# Substitutions in a nanobody against a DUF7455 domain-containing protein

Target, the DUF7455 domain-containing protein: MTTAVATRELTAMDRCDRCGAQAYVRVVLESSGGELLFCGHHARQHEPQLRSKAAEWQDETGRLRETPAMAAE

Starting nanobody, numbered sequentially along its chain: QVQLVESGGGSVQAGGSLRLSCAASGSDLENIFMAWFRQAPGKGREGVAVITYRGVYADAVKGRFTISQDNAKNTLYLQMNSLKPEDTAMYYCAAVTLSHYVRDSLLAADYDYWGQGTQVTVSS

Here is the predicted structure of the unmutated complex.
């Protein structure tokens, strides 16, 4: 069975697991398949510890540099 | 690794309040997720509250209990108000690392580190 995770676009409803701000990074953990969501700040803070443990590291922080049709941050 | 020590338990009459504390060592609170559980005699360990940005609570305690933490003191708290006899249980602090985290989980199996517990007894 293919377990390919269709990339889901992160929205304003996706909140950072540390602080509740809008999440721009989604991490899928290799150990559990579980998901962490981070704002840009907490993603950067935790990346050294987590990047090697991630099955997926979906980084949408590039949206912070785009023309904001729905900008929050 | 992570060590957890609960305190603040005791006996109180129905309607009363208690504040539980959980001192953590071996990790800063920013590197773990924590929760409170409880276990009444003859029952399984049930989730009470999970520390998140807005808090996740078991239905039975919503509006009465508040989870919080103080990162500078490396301590998790559970403020318990309007206590009922049904709240009588051993209360446990639990923690899990970021790499093993399951969001908002009230399931004991999702937590790796546990304290010894502190007894709360609410009399009519």
């Amino acid at each position: 069975m293919t377990t390919a995770v269709a990339t889901r676009e992160l929205t304003a409803m996706d909140r950072c697991d540390r602080c509740g701000a809008q999440a721009y990074v989604r991490v899928v953990l290799e150990s559990s398949g579980g998901e962490l969501l981070f704002c840009g700040h907490h993603a950067r803070q935790h990346e050294p510890q987590l990047r090697s443990k991630a099955a997926e590291w979906q980084d949408e922080t590039g949206r912070l540099r785009e023309t904001p049709a729905m900008a929050a941050e | 690794q992570v060590q957890l020590v609960e305190s603040g338990g005791g006996s109180v009459q129905a309607g009363g309040s208690l504040r539980l504390s959980c001192a953590a060592s071996g990790s800063d609170l920013e590197n773990i997720f924590m929760a409170w559980f409880r276990q009444a005699p003859g029952k399984g360990r049930e989730g009470v509250a999970v520390i998140t940005y807005r808090g996740v609570y078991a239905d039975a305690v919503k509006g009465r209990f508040t989870i919080s933490q103080d990162n500078a003191k490396n301590t998790l708290y559970l403020q318990m108000n309007s206590l009922k006899p049904e709240d009588t249980a051993m209360y446990y602090c639990a923690a899990v690392t970021l790499s093993h985290y399951v969001r908002d989980s009230l399931l004991a199996a999702d937590y790796d580190y546990w304290g010894q517990g502190t007894q709360v007894t609410v009399s009519s």

All structures and outcomes here are computed predictions; no binding has been measured.

## Step 1

What happens if we change the binder's tyrosine 101 to glutamate, in CDR3? The variant scores far below the starting design, which is our reference until another design beats it.

Tyr101 lies against target Asp17 and Leu36, but with glutamate the model finds no reliable binding pose. Losing the ring and bringing a negative charge near Asp17 probably both hurt.

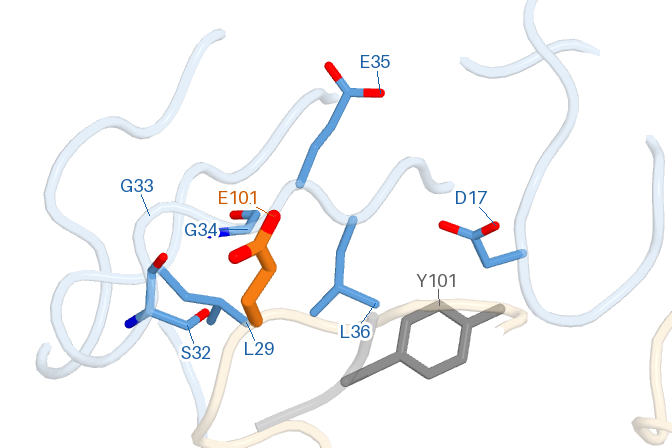
Tyrosine 101 to glutamate, overlaid on the reference pose near target Asp17 and Leu36, with the old side chain gray, the new one orange and target residues blue. Here and below, any dashes link polar atoms that lie close in one sampled model; some don't hold up in repeat predictions, and the text doesn't count them.

## Step 2

What about leucine 29 to alanine and asparagine 31 to aspartate in CDR1, with tyrosine 53 to arginine in CDR2? This set is predicted to be harmful.

Arg53 keeps tyrosine's contact with target Arg15 but trades Cys19 and Gly20 for a salt bridge and backbone hydrogen bond to Asp17. Binder Asp31 gains a hydrogen bond to target His46, Glu30 loses one to target Gln45, and Ala29 makes no lasting contact. The new polar bonds apparently do not repay the losses.

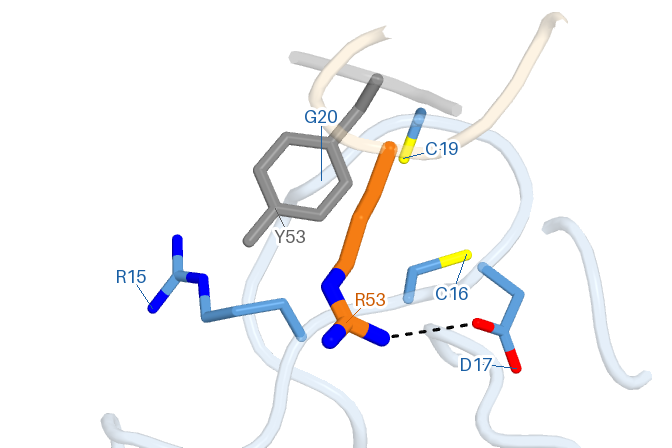
Tyrosine 53 to arginine, with target Arg15, Asp17, Cys19 and Gly20.

## Step 3

How do leucine 29 to glutamine, tyrosine 53 to lysine and, in CDR3, arginine 103 to tryptophan fare? By the model, the variant is far less likely to bind.

No dependable pose emerges. Binder Arg103 forms salt bridges with target Asp17 and Glu35, which neutral tryptophan cannot replace, though the other substitutions may contribute.

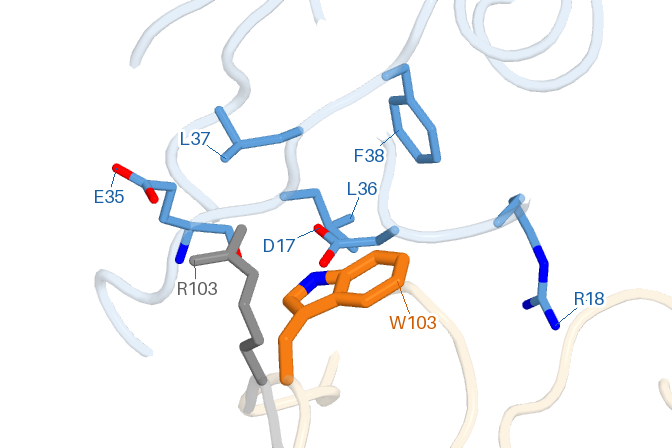
Arginine 103 to tryptophan, overlaid on the reference pose near target Asp17 and Glu35.

## Step 4

What does phenylalanine 33 to methionine do in CDR1? It is expected to hurt.

The ring rests against target Asp17 and Arg18, whereas methionine only grazes them. Both side chains are hydrophobic, so the ring's broad, rigid shape seems to matter.

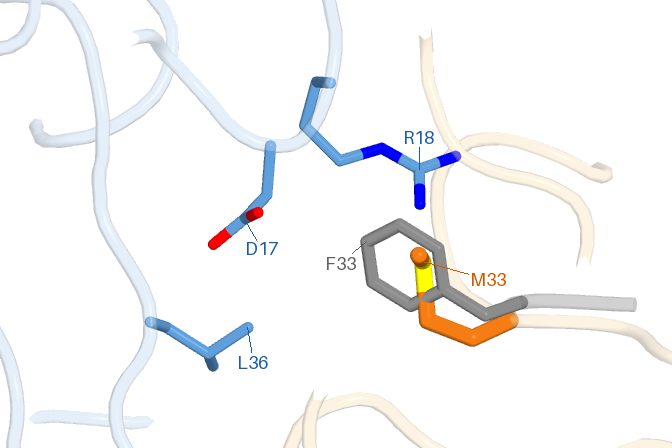
Phenylalanine 33 to methionine, with target Asp17, Arg18 and Leu36.

## Step 5

What if tyrosine 53 to phenylalanine accompanies leucine 98 to asparagine in CDR3? The pair is far inferior by the score.

The model cannot place this variant reliably. Polar asparagine may be a poor substitute for leucine against target His46 and Leu50, but its effect is not separated from the loss of the hydroxyl at binder position 53.

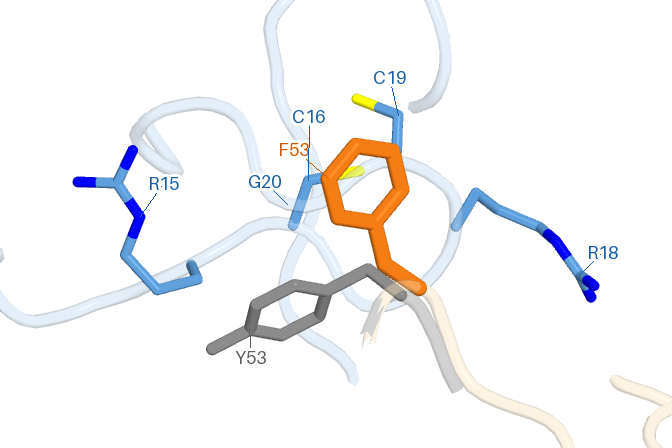
Tyrosine 53 to phenylalanine, overlaid on the reference pose near target Arg15, Cys19 and Gly20.

## Step 6

How does tyrosine 53 to arginine combine with arginine 103 to isoleucine? The result scores far below the reference.

Its pose is uncertain. Isoleucine cannot pair with target Asp17 and Glu35, and binder Arg53, which reaches Asp17 in step 2, does not appear to compensate.

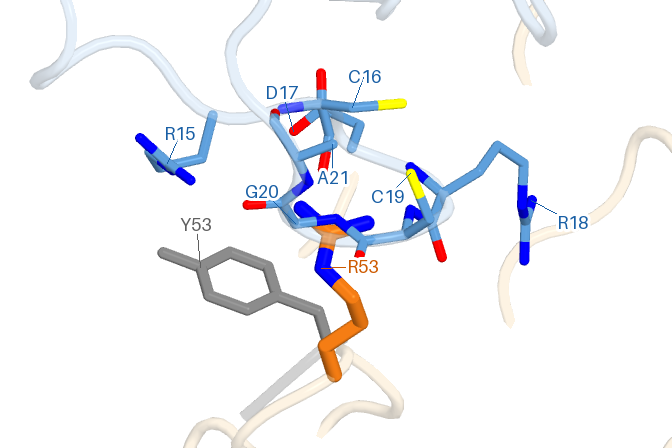
Tyrosine 53 to arginine, overlaid on the reference pose near target Arg15 and Asp17.

## Step 7

What follows from leucine 98 to glycine and serine 99 to isoleucine, neighbours in CDR3? They are predicted to be very harmful.

In the reference, Leu98 meets target His46 and Leu50, and Ser99 has a backbone hydrogen bond to target Ser31. The variant has no clear pose, perhaps because glycine removes a packing side chain and loosens the loop.

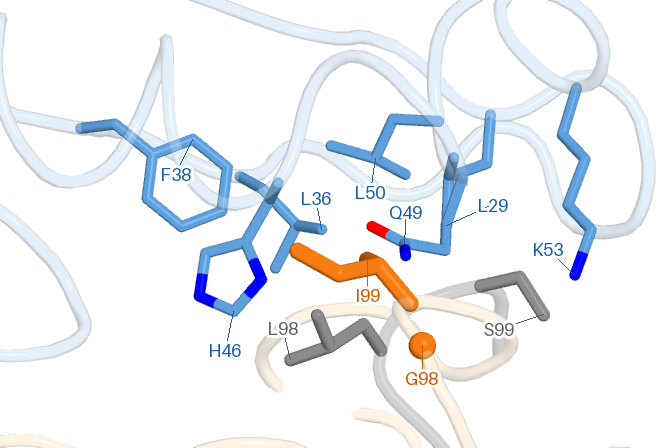
Leucine 98 to glycine and serine 99 to isoleucine, with target His46, Leu50 and Lys53.

## Step 8

What about tyrosine 53 to phenylalanine with serine 99 to leucine? This pair scores above the reference, and both substitutions are carried forward.

Where serine offers a backbone hydrogen bond to target Ser31, Leu99 lies against target Leu50 and Lys53. Phe53 still meets target Arg15 and Gly20, though no longer Cys19. Added nonpolar contact with the target's helix is a plausible cause, but neither substitution is tested alone.

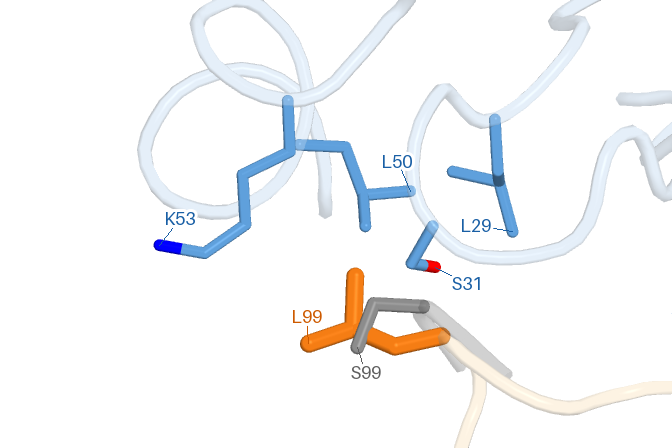
Serine 99 to leucine, with target Ser31, Leu50 and Lys53.

## Step 9

How does phenylalanine 33 to arginine affect the new reference? Binding becomes much less likely, by the model.

Phe33 here touches target Asp17, Arg18 and Leu36; with arginine, no convincing pose remains. Although Asp17 offers an opposite charge, losing the ring and approaching the positive Arg18 may outweigh it.

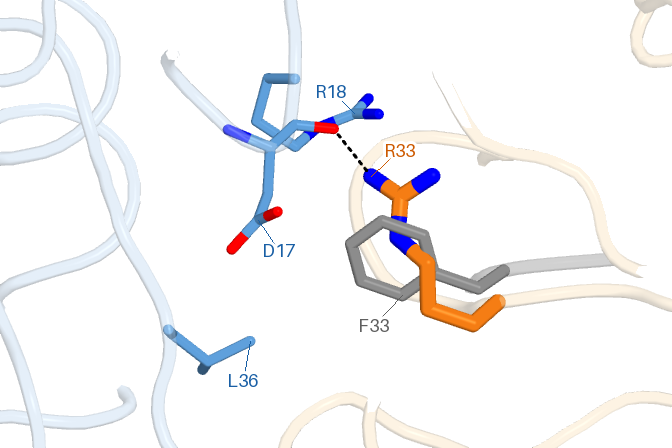
Phenylalanine 33 to arginine, with target Asp17, Arg18 and Leu36.

## Step 10

What comes of phenylalanine 53 to tyrosine, leucine 98 to asparagine and tyrosine 101 to histidine? Together they are expected to hurt greatly.

The model settles on no pose. Asparagine makes the contact with target Leu50 more polar, and histidine offers target Leu36 a smaller ring. Either could matter, as could the restored hydroxyl at binder position 53.

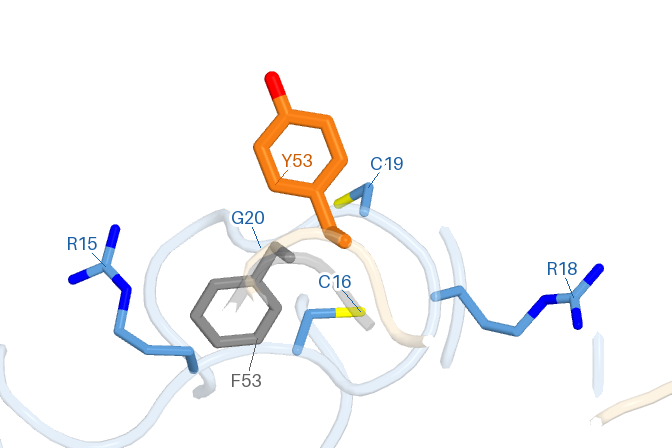
Phenylalanine 53 to tyrosine, with target Arg15, Cys19 and Gly20.

## Step 11

What if we change leucine 29 to tryptophan and tyrosine 101 to isoleucine? By the score, the variant is far inferior.

It cannot be placed with confidence. Branched isoleucine may fit target Asp17 and Leu36 less well than a flat ring, and bulky tryptophan could disturb the backbone hydrogen bond from binder position 29 to target Arg18.

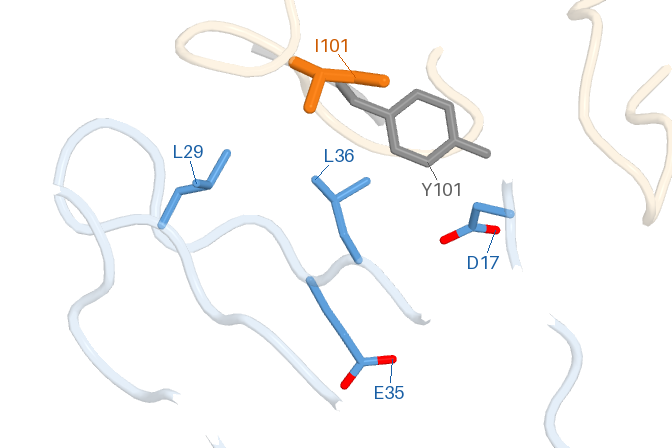
Tyrosine 101 to isoleucine, with target Asp17 and Leu36.

## Step 12

How do isoleucine 32 to threonine in CDR1, phenylalanine 53 to tyrosine and leucine 99 to asparagine fare? They score far below the reference.

Binder positions 32 and 53 keep their contacts, and Asn31 gains a hydrogen bond to target His46. Asn99 still meets target Lys53 but loses Leu50. That hydrophobic loss may contribute, though the contacts hardly explain so large a drop.

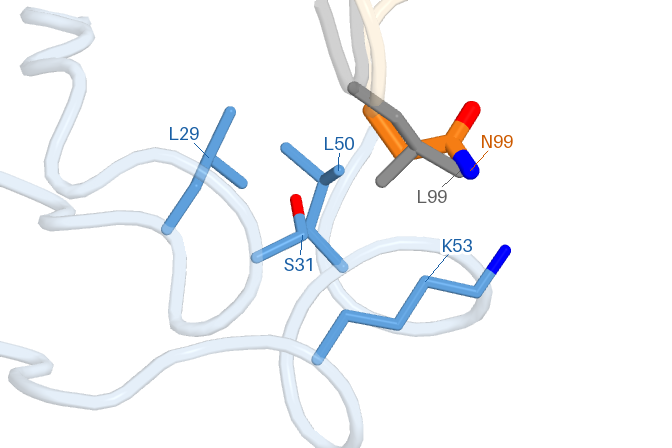
Leucine 99 to asparagine, with target Leu50 and Lys53.

## Step 13

What about glutamate 30 to aspartate in CDR1, asparagine 31 to tyrosine and arginine 103 to lysine? The prediction is that they are very harmful.

Lys103 keeps the salt bridge to target Asp17 but loses Glu35 and Leu37, and binder Tyr101 loses its contact with Asp17. The shorter Asp30 gives up the hydrogen bond to target Gln45. Gains such as Tyr31 against target His46 and Gln49 do not make up the difference. Arginine's broad, forked tip may do more than charge alone can.

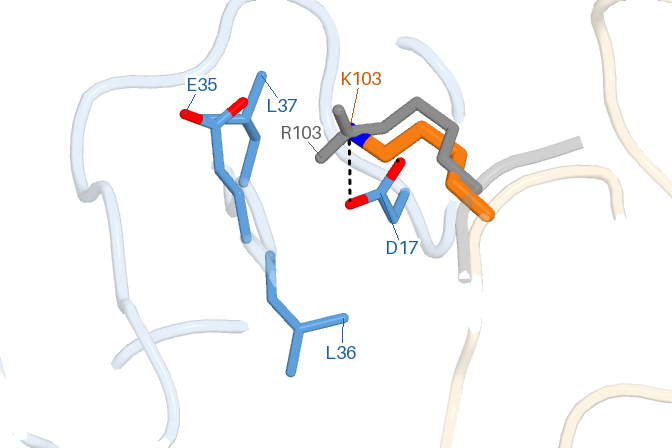
Arginine 103 to lysine, with target Asp17, Glu35 and Leu37.

## Step 14

What do leucine 99 to phenylalanine and arginine 103 to serine do? The model makes this variant far less likely to bind.

No trustworthy pose appears. Serine cannot form the salt bridges to target Asp17 and Glu35, a loss that obscures whether phenylalanine suits target Leu50 and Lys53.

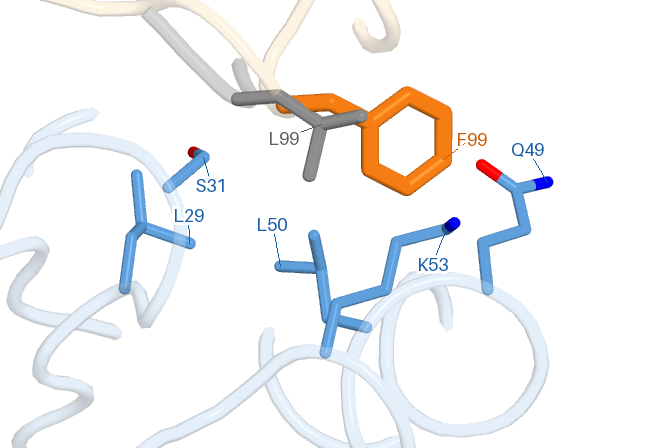
Leucine 99 to phenylalanine, with target Leu50 and Lys53.

## Step 15

What happens with tyrosine 101 to phenylalanine? It is expected to help, and it joins the reference.

Either ring lies against target Asp17 and Leu36, so the contacts do not explain the gain. Only the hydroxyl is removed, which suggests that this site prefers a less polar ring.

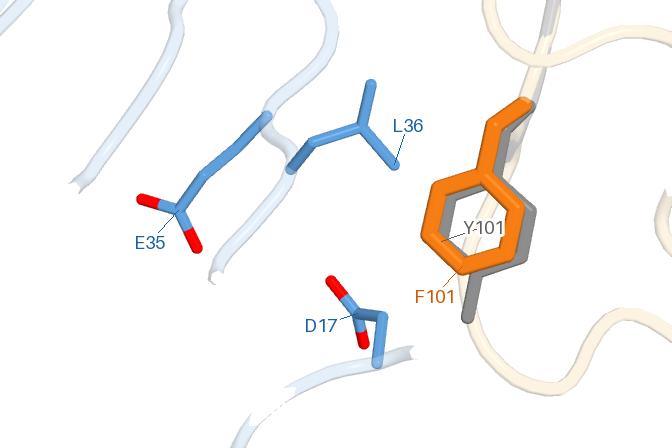
Tyrosine 101 to phenylalanine, with target Asp17, Glu35 and Leu36.

## Step 16

How does leucine 98 to lysine combine with phenylalanine 101 to leucine? The pair scores far below the reference.

The binding pose becomes unreliable. Lysine brings a charge toward target His46 and the nonpolar Leu50, while leucine removes the flat face against target Asp17 and Leu36. Either may be responsible.

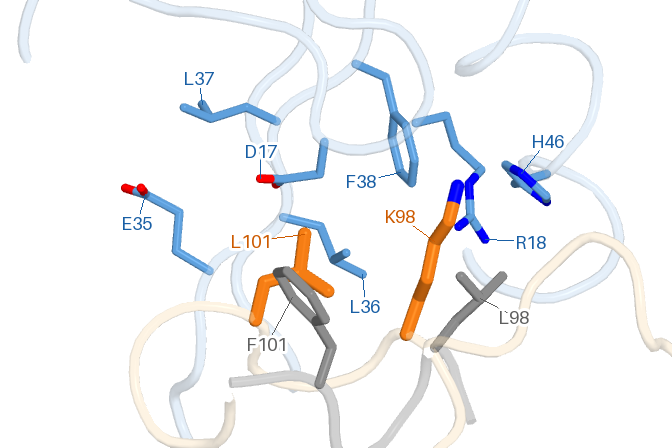
Leucine 98 to lysine and phenylalanine 101 to leucine, overlaid on the reference pose near target Asp17, Leu36 and His46.

## Step 17

What comes of leucine 99 to isoleucine and arginine 103 to leucine? They are expected to hurt badly.

Again the model cannot position the binder with confidence. Isoleucine stays hydrophobic, though it branches differently, so the likelier cause is losing the charge that pairs with target Asp17 and Glu35.

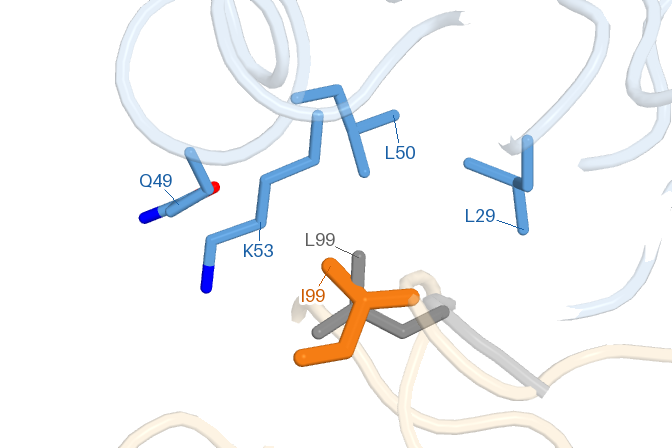
Leucine 99 to isoleucine, with target Leu50 and Lys53.

## Step 18

What about asparagine 31 to glutamine, glycine 55 to alanine in CDR2 and leucine 98 to histidine? The variant is superior by the score and becomes the reference.

His98 keeps leucine's contacts with target His46 and Leu50, adds Leu36 and Phe38, and hydrogen-bonds to Arg18, as suits a ring that can both pack and bond. Gln31 rests on target Gln49, while Ala55 makes no lasting contact.

Elsewhere, binder Phe53 gains target Cys16, Asp17 and Cys19, while binder Glu30, Phe33 and Leu99 lose target Gln45, Leu36 and Leu50, respectively. The gain cannot be assigned to any one substitution.

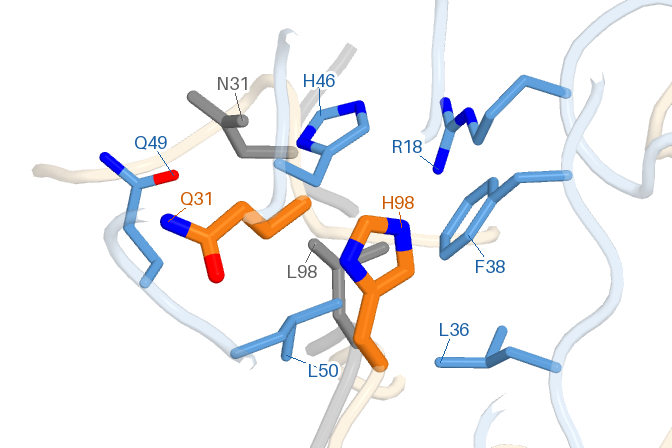
Leucine 98 to histidine and asparagine 31 to glutamine, with target Arg18, Phe38, His46 and Gln49.

## The resulting design

The best design is that of step 18, which scores far above the start and carries Gln31, Phe53, Ala55, His98, Leu99 and Phe101.

Final nanobody: QVQLVESGGGSVQAGGSLRLSCAASGSDLEQIFMAWFRQAPGKGREGVAVITFRAVYADAVKGRFTISQDNAKNTLYLQMNSLKPEDTAMYYCAAVTHLHFVRDSLLAADYDYWGQGTQVTVSS

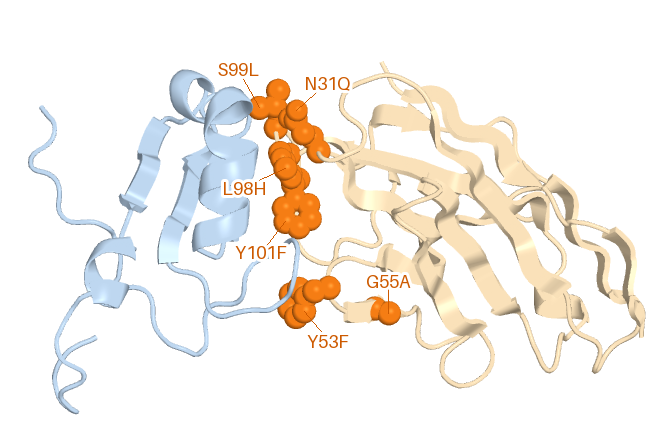
The whole final complex, with the target pale blue, the binder pale orange and side chains that differ from the start as orange spheres.

## What this target wants

The predictions favor a binder that surrounds target Asp17 and Arg18 with rings and extends CDR3 over the Glu35–Phe38 strand and the helical residues His46, Leu50 and Lys53.

Single substitutions give the clearest evidence: phenylalanine is preferred to methionine or arginine at binder position 33, and to tyrosine or glutamate at 101.

The remaining preferences come from combined substitutions and are less certain. They favor binder Arg103 bridging target Asp17 and Glu35, Phe53 on the target's Arg15–Gly20 loop, histidine or leucine at 98 against the helix, and leucine at 99. Binder Ile32 supplies a backbone hydrogen bond to target Arg18.

The predictions argue against replacing Arg103, even with lysine, against giving up the six-membered rings at 33 and 101, and against glycine, asparagine or lysine at 98. A new hydrogen bond or salt bridge is no assurance of a predicted gain when existing contacts are lost.